# Substitutions in a minibinder for a GSKIP domain-containing protein

The target is a GSKIP domain-containing protein from Brachycera flies, or possibly one domain of it. Its site combines a largely nonpolar helical surface with nearby loops and glutamates.

Target sequence: MENNVNIHPQDEEIIDWRDEAIAIINDVKPHVSEVFISEKLESNNFHIFLNLRTLENRKCCVKVSGSGFQIAGEEYDTTDALTENPEDVFETPYALLTTISEGYVQSFASKLAERMNALA

Starting binder, 94 residues: NKKEEKKKLKQKFLKKFAKKFAKKYLKKSKKAKSPKDLFKIFFKVFVEVFEELKKELKDESPDIIIELFEQAYEVVRRFFFPEGFLRLLLLRLR

Predicted structure:
Amino acid sequence: MENNVNIHPQDEEIIDWRDEAIAIINDVKPHVSEVFISEKLESNNFHIFLNLRTLENRKCCVKVSGSGFQIAGEEYDTTDALTENPEDVFETPYALLTTISEGYVQSFASKLAERMNALA
Amino acid sequence: NKKEEKKKLKQKFLKKFAKKFAKKYLKKSKKAKSPKDLFKIFFKVFVEVFEELKKELKDESPDIIIELFEQAYEVVRRFFFPEGFLRLLLLRLR
């Protein structure tokens, strides 16, 4: 894909939220106990839901949309914790996981250090 | 064996840089209100951490310091802004 930075208005891409979710899952998967797309909650052109369990064994359901990343529920496949407060939306999955999982931060930092060592 | 000593120096520096950068960036990026804020925080944290750790390189040549700067930047940029995620962030700036 090249690019790009060069998106024409008529060539606007439709976001396939399953593809975006898969990319996010691959980024965070090594640093959580499990993470997967919710098959019980519907995805559409505007959002998708991820279930995740942190290294601390905390479960949650995360709404992923054009607005960002928001905890939707404190259990898999739930949305009862969703709010309309924009302050509850994280710009990245990393910010969300950093807030709820100290183990995520340690694991993520160790992986980055590993990649740095490969440069020498 | 100066060549091997320089390689070990670079590896030690980059490992320390990676750990400090990741922890500081992840913490500060929690406060980002927009994708633009993420980019600003990324660059600010990169410079702060690099300058802090550069003090440990006080006797090294400018060429080594420049090489480490470029290597550190490229790794963290690709790690925190992989192509798919960067595309999503740029769409949100519209």

All structures and binding outcomes here come from computation, not laboratory measurement. Each variant modifies the running best, initially the starting binder, and substitutions always belong to the binder.

## Phe80 to Tyr and Phe85 to Tyr

Phe80 touches target Phe108 and Leu112, while Phe85 meets target Thr92 and Tyr94. What happens when both rings gain tyrosine's hydroxyl?

Prediction: The variant ranks worse, with no reliable placement on the target. Burying a hydroxyl may be costly, though neither substitution is tested alone.

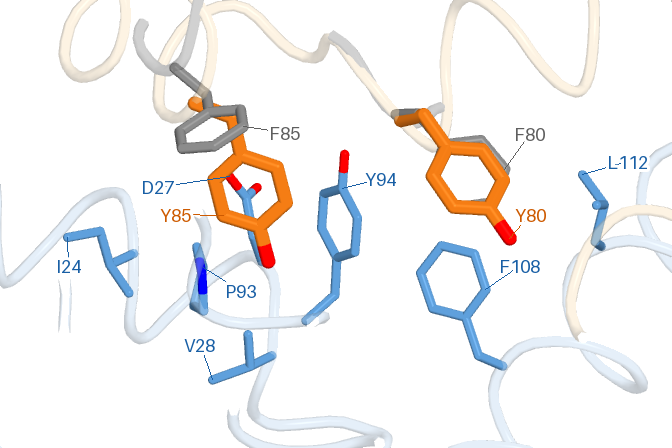
Phe80 to Tyr and Phe85 to Tyr near target Tyr94, Phe108 and Leu112, with old side chains gray, new ones orange and target residues blue. These views use one predicted model apiece and draw its polar contacts as dashes; the text counts only contacts that most of the models share.

## Phe17 to Trp and Arg94 to His

Phe17 in helix 1 rests on target Met116, and the binder's terminal Arg94 has no steady partner. How do tryptophan and histidine compare?

Prediction: Computed binding goes down, and the pose is uncertain. The larger tryptophan may fit poorly, but the two effects cannot be separated.

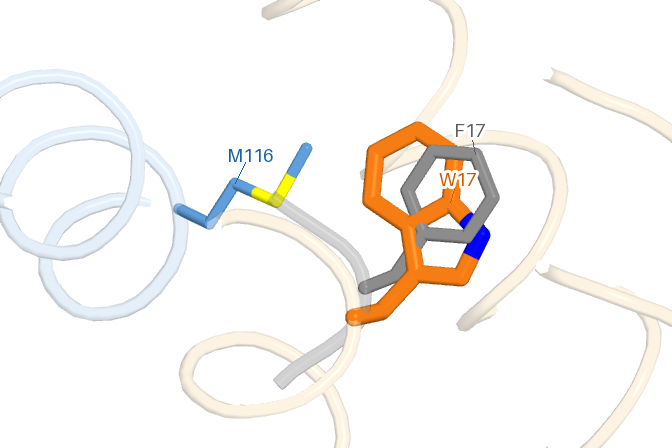
Phe17 to Trp beside target Met116.

## Pro35 to Lys

Pro35 begins helix 2 and grazes target Glu91. What does a positively charged lysine do here?

Prediction: It is expected to reduce affinity, and no dependable pose emerges. Proline's rigidity may matter more than a possible charge pair.

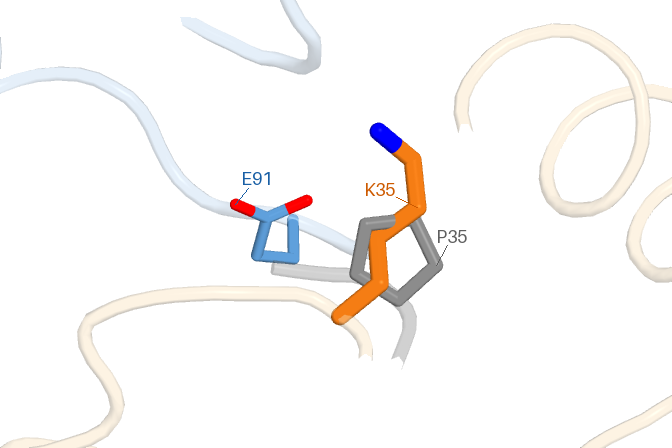
Pro35 to Lys beside target Glu91.

## Val75 to Met

Val75 in helix 3 lies against target Met116 and Leu119. How does the longer methionine fare?

Prediction: It ranks worse and leaves the binder's placement unclear. Space here may be limited.

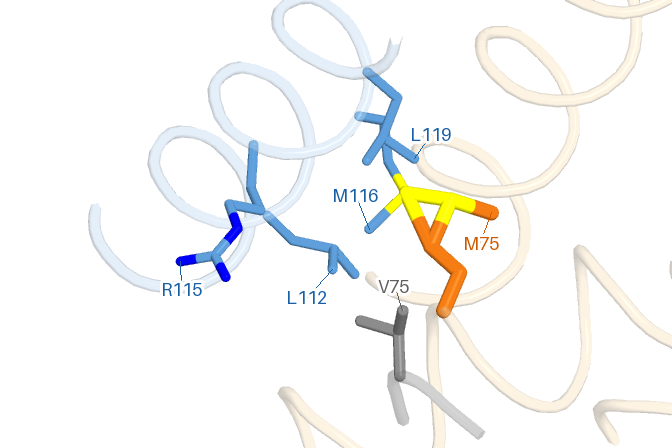
Val75 to Met among target Leu112, Arg115, Met116 and Leu119.

## Leu38 to Ala

Leu38 in helix 2 contacts target Glu91 and Thr92. What follows from trimming it to alanine?

Prediction: The substitution is predicted to weaken binding, with no settled pose. Alanine probably falls short of this target loop.

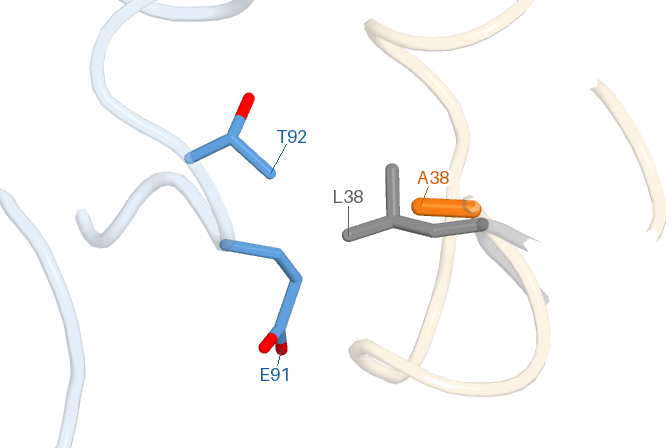
Leu38 to Ala near target Glu91 and Thr92.

## Gln11 to Lys and Phe85 to Met

Gln11 in helix 1 touches target Ala120, and Phe85 in helix 4 sits against target Thr92 and Tyr94. What do lysine and methionine change?

Prediction: Computed binding goes up sharply, making this the running best. Lys11 keeps the Ala120 contact, Met85 adds target Pro93 to the previous partners, and binder Val75 gains target Arg115. Flexible methionine may follow the surface better than a rigid ring, although either substitution could account for the gain.

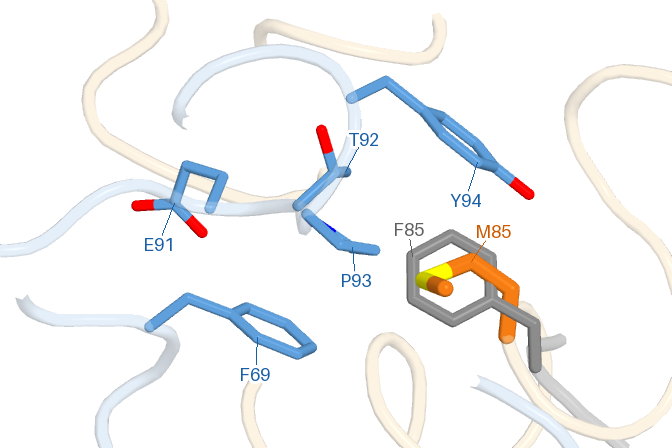
Phe85 to Met near target Thr92, Pro93 and Tyr94.

## Val75 to Thr

Val75 now touches target Arg115, Met116 and Leu119. How does threonine, similar in shape but polar, compare?

Prediction: It ranks about the same and is not carried forward. Thr75 retains Met116 and Leu119 but not Arg115, and binder Lys7 leaves target Ala120. The small, branched shape seems to be enough.

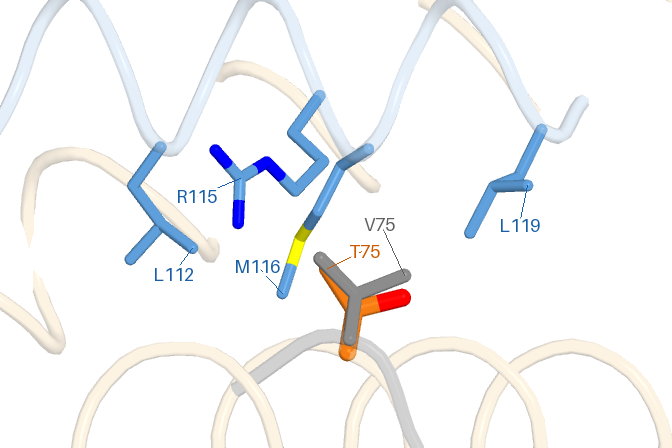
Val75 to Thr near target Arg115, Met116 and Leu119.

## Pro82 to Ser

Pro82, in a binder loop, brushes target Asp27 and Tyr94. What if it becomes serine?

Prediction: The variant ranks worse. Ser82 has no steady partner and binder Ser34 loses its hydrogen bond to target Glu91, although binder Leu88 and Arg92 gain packing against target Ile24 and Glu91, respectively. A looser loop may shift the interface.

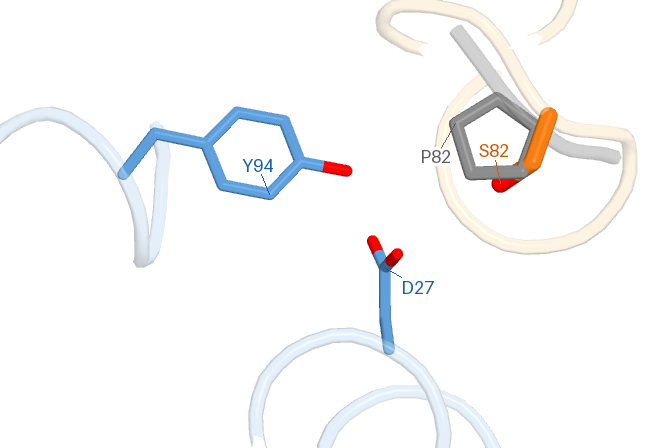
Pro82 to Ser near target Asp27 and Tyr94.

## Leu14 to His and Ala18 to Phe

On helix 1, Leu14 meets target Met116, and Ala18 faces target Leu112 and Ala113. How are histidine and phenylalanine received?

Prediction: Together they are predicted to be very harmful, leaving no trustworthy pose. Polarity at position 14, crowding at 18, or both could disrupt this nonpolar patch.

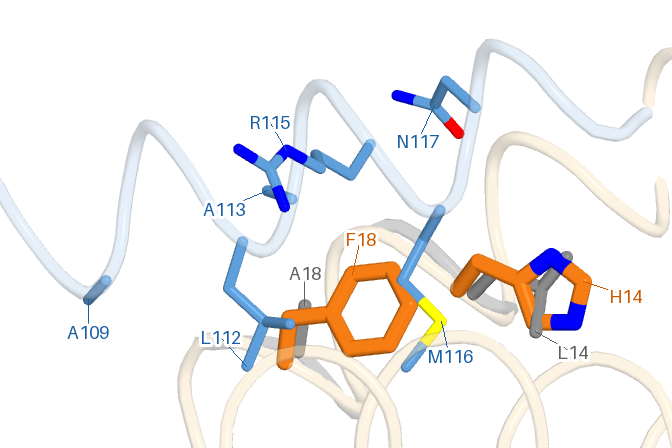
Leu14 to His and Ala18 to Phe, overlaid on the earlier design's pose, near target Leu112, Ala113 and Met116.

## Leu91 to Arg

Leu91 in helix 4 leans on target Ile15. What does a long, charged arginine do?

Prediction: It is expected to enhance affinity greatly and joins the running best. Arg91 still touches Ile15 and forms a salt bridge with target Glu20. Its hydrocarbon stem likely stands in for leucine while its tip complements the acidic surroundings.

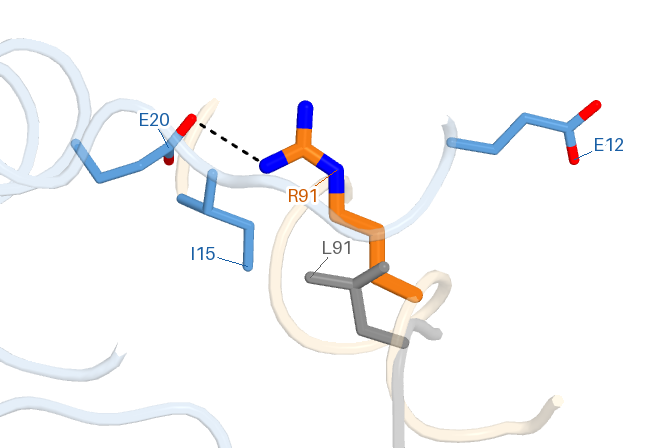
Leu91 to Arg near target Glu12, Ile15 and Glu20.

## Pro35 to Val

Pro35 has only a glancing contact with target Glu91. What is the effect of valine?

Prediction: Computed binding goes down steeply. The faint contact persists, but binder Leu26 loses target Tyr94, and binder Leu88 trades target Glu20 for Phe69. These distant shifts suggest that proline helps position the helices.

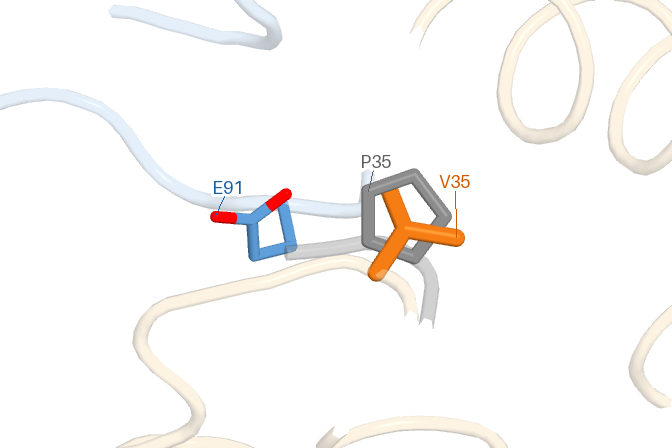
Pro35 to Val beside target Glu91.

## Ser34 to Glu

Loop residue Ser34 makes a backbone hydrogen bond with target Glu91. Does switching to glutamate matter?

Prediction: The variant ranks far worse. The bond survives, yet binder Leu26 and Leu88 change contacts as they do with Pro35 to Val. Glutamate may repel Glu91, or cap the start of helix 2 less well than serine.

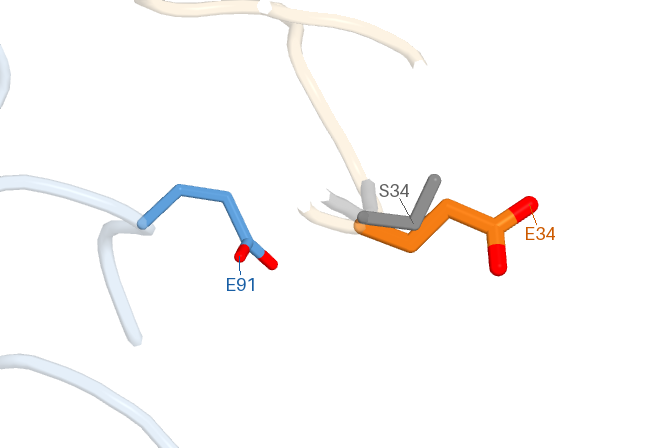
Ser34 to Glu beside target Glu91.

## Lys23 to Tyr

Lys23 in helix 1 hydrogen-bonds to target Gln106. How does an aromatic tyrosine compare?

Prediction: It is predicted to weaken binding. Tyr23 lies against target Val105, Gln106 and Ala109 without that bond. Binder Leu26 also loses target Tyr94, and binder Arg92 its hydrogen bond to the target's Gly66 backbone. The added packing apparently cannot repay these losses.

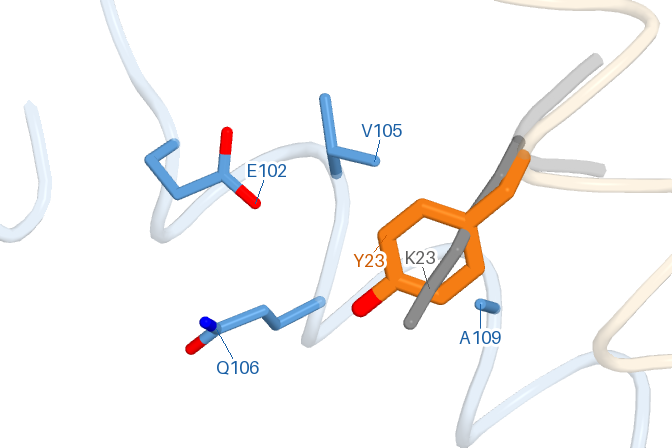
Lys23 to Tyr near target Val105, Gln106 and Ala109.

## Val75 to Gln and Arg91 to His

Val75 contacts target Arg115, Met116 and Leu119, while Arg91 engages target Ile15 and Glu20. What happens with glutamine and histidine?

Prediction: The pair ranks far worse. Gln75 loses Arg115, and His91 touches target Glu13 and Ile15 but makes no salt bridge. Lost charge is a plausible cause, though the longer glutamine may contribute.

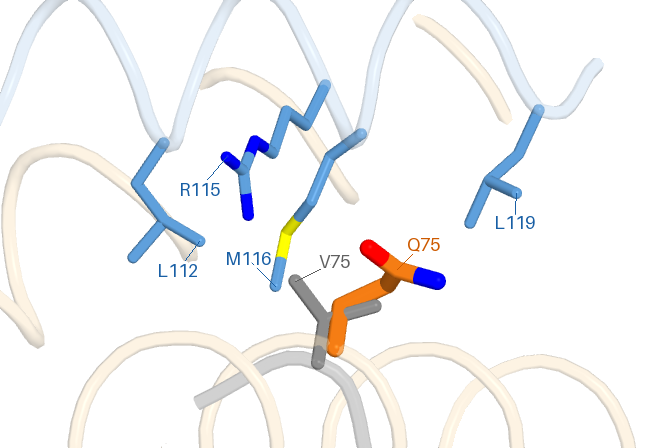
Val75 to Gln near target Arg115, Met116 and Leu119.

## Val75 to Leu

Val75 remains against target Arg115, Met116 and Leu119. What about leucine, one carbon larger?

Prediction: Leucine is expected to reduce affinity substantially. It exchanges Arg115 for target Leu112, which binder Val76 stops touching. The extra bulk seems to displace a neighbor.

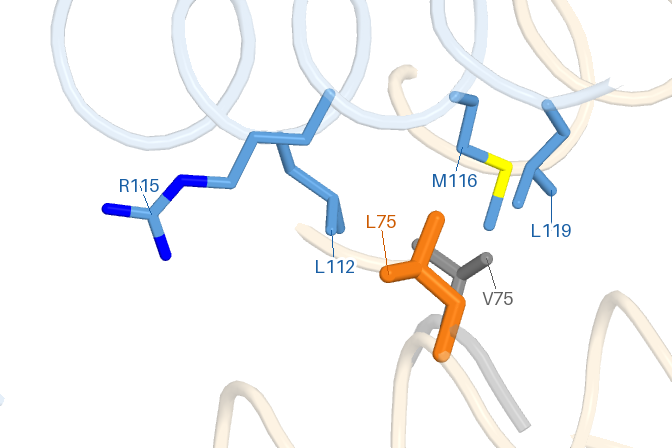
Val75 to Leu among target Leu112, Arg115, Met116 and Leu119.

## Leu26 to Ala

Leu26 in helix 1 nestles among target Tyr94, Thr98, Val105 and Phe108. How does the smaller alanine fare?

Prediction: Computed binding goes far down, and the pose is unresolved. Alanine probably leaves a cavity in the interface.

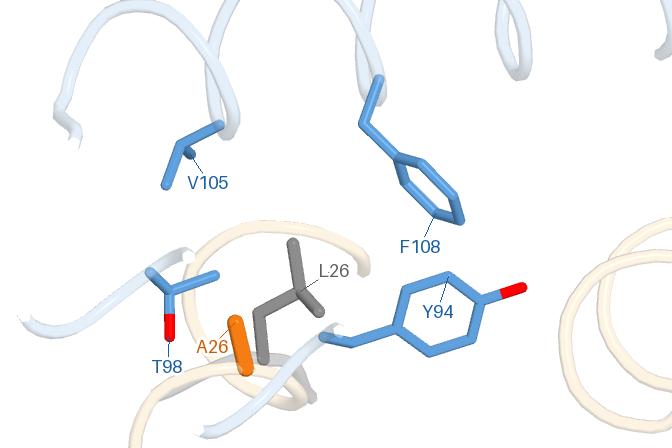
Leu26 to Ala among target Tyr94, Thr98, Val105 and Phe108.

## Lys11 to Ile

Lys11 touches target Ala120. What changes with a nonpolar isoleucine?

Prediction: The substitution is predicted to be helpful and enters the running best. Ile11 keeps Ala120, while binder Lys15 gains target Asn117 and binder Phe17 loses target Met116. Isoleucine may suit alanine's methyl group better than a charged side chain does.

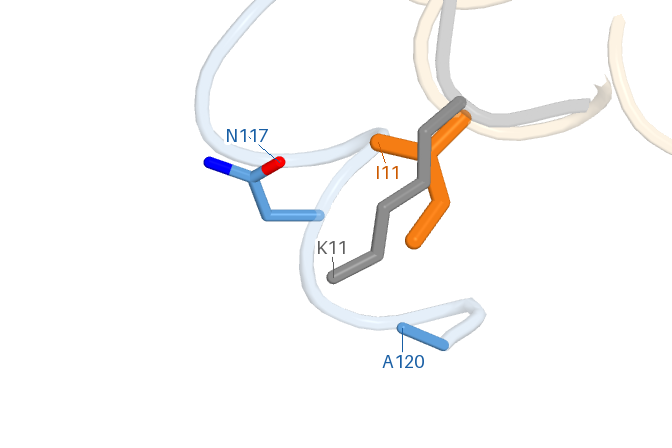
Lys11 to Ile near target Asn117 and Ala120.

## Lys23 to Leu and Pro35 to Val

Lys23 hydrogen-bonds to target Gln106 and touches Ala109, while Pro35 skims target Glu91. How do leucine and valine perform together?

Prediction: They rank far worse. Leu23 keeps only Ala109, and Val35 still skims Glu91. Binder Leu26 loses target Tyr94 and Thr98, and binder Lys30 loses target Thr99, suggesting that helix 1 sits less snugly.

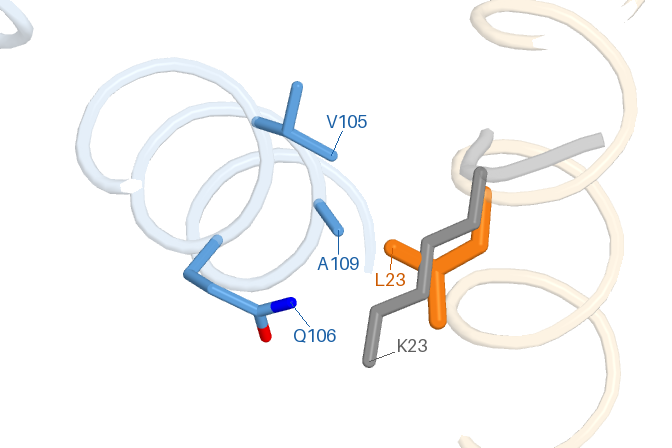
Lys23 to Leu near target Val105, Gln106 and Ala109.

## Pro35 to Val, with Ile11 present

What if Pro35, lightly touching target Glu91, becomes valine while binder Lys23 stays?

Prediction: This is predicted to weaken binding greatly. Val35 keeps the light contact and binder Leu88 gains target Phe69, but the same Leu26 and Lys30 contacts vanish. Valine alone thus reproduces those losses, perhaps by altering the turn into helix 2, and the cost of Leu23 remains unknown.

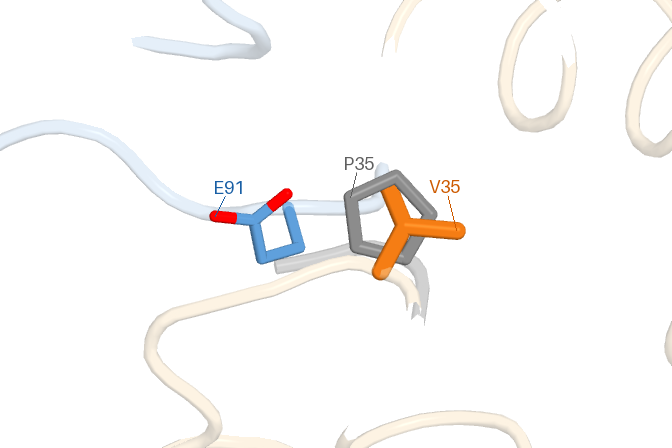
Pro35 to Val next to target Glu91.

## The resulting design and what the target favors

The overall best carries Gln11 to Ile, Phe85 to Met and Leu91 to Arg. It ranks far better than the start, with a confidently predicted interface.

Final sequence: NKKEEKKKLKIKFLKKFAKKFAKKYLKKSKKAKSPKDLFKIFFKVFVEVFEELKKELKDESPDIIIELFEQAYEVVRRFFFPEGMLRLLLRRLR

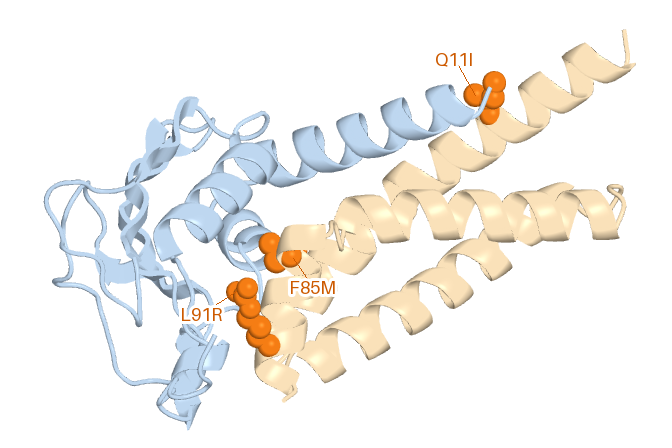
The final complex, with the target pale blue, the binder pale orange and the substituted side chains as orange spheres.

The predictions favor a closely fitted nonpolar face against the target's helical stretch from Tyr94 to Ala120, supplied by binder Ile11, Leu14, Ala18, Leu26, Val75, Phe79, Phe80 and Met85. Positions 26 and 38 prefer leucine to alanine. Position 75 wants a small, branched side chain, valine or threonine, and every variant with a longer one ranks worse.

Around that face, they favor binder Lys23 hydrogen-bonding to target Gln106, and arginines on helix 4 facing acidic residues. Binder Arg87 pairs with target Glu20, and binder Arg92 with target Glu91. Arginine is strongly preferred to leucine at binder position 91, although its salt bridge is absent from the final model, so broader charge complementarity may be the benefit.

The predictions also argue against replacing binder Ser34, Pro35 or Pro82. Their side chains contribute little direct contact, but they may hold the binding helices in place.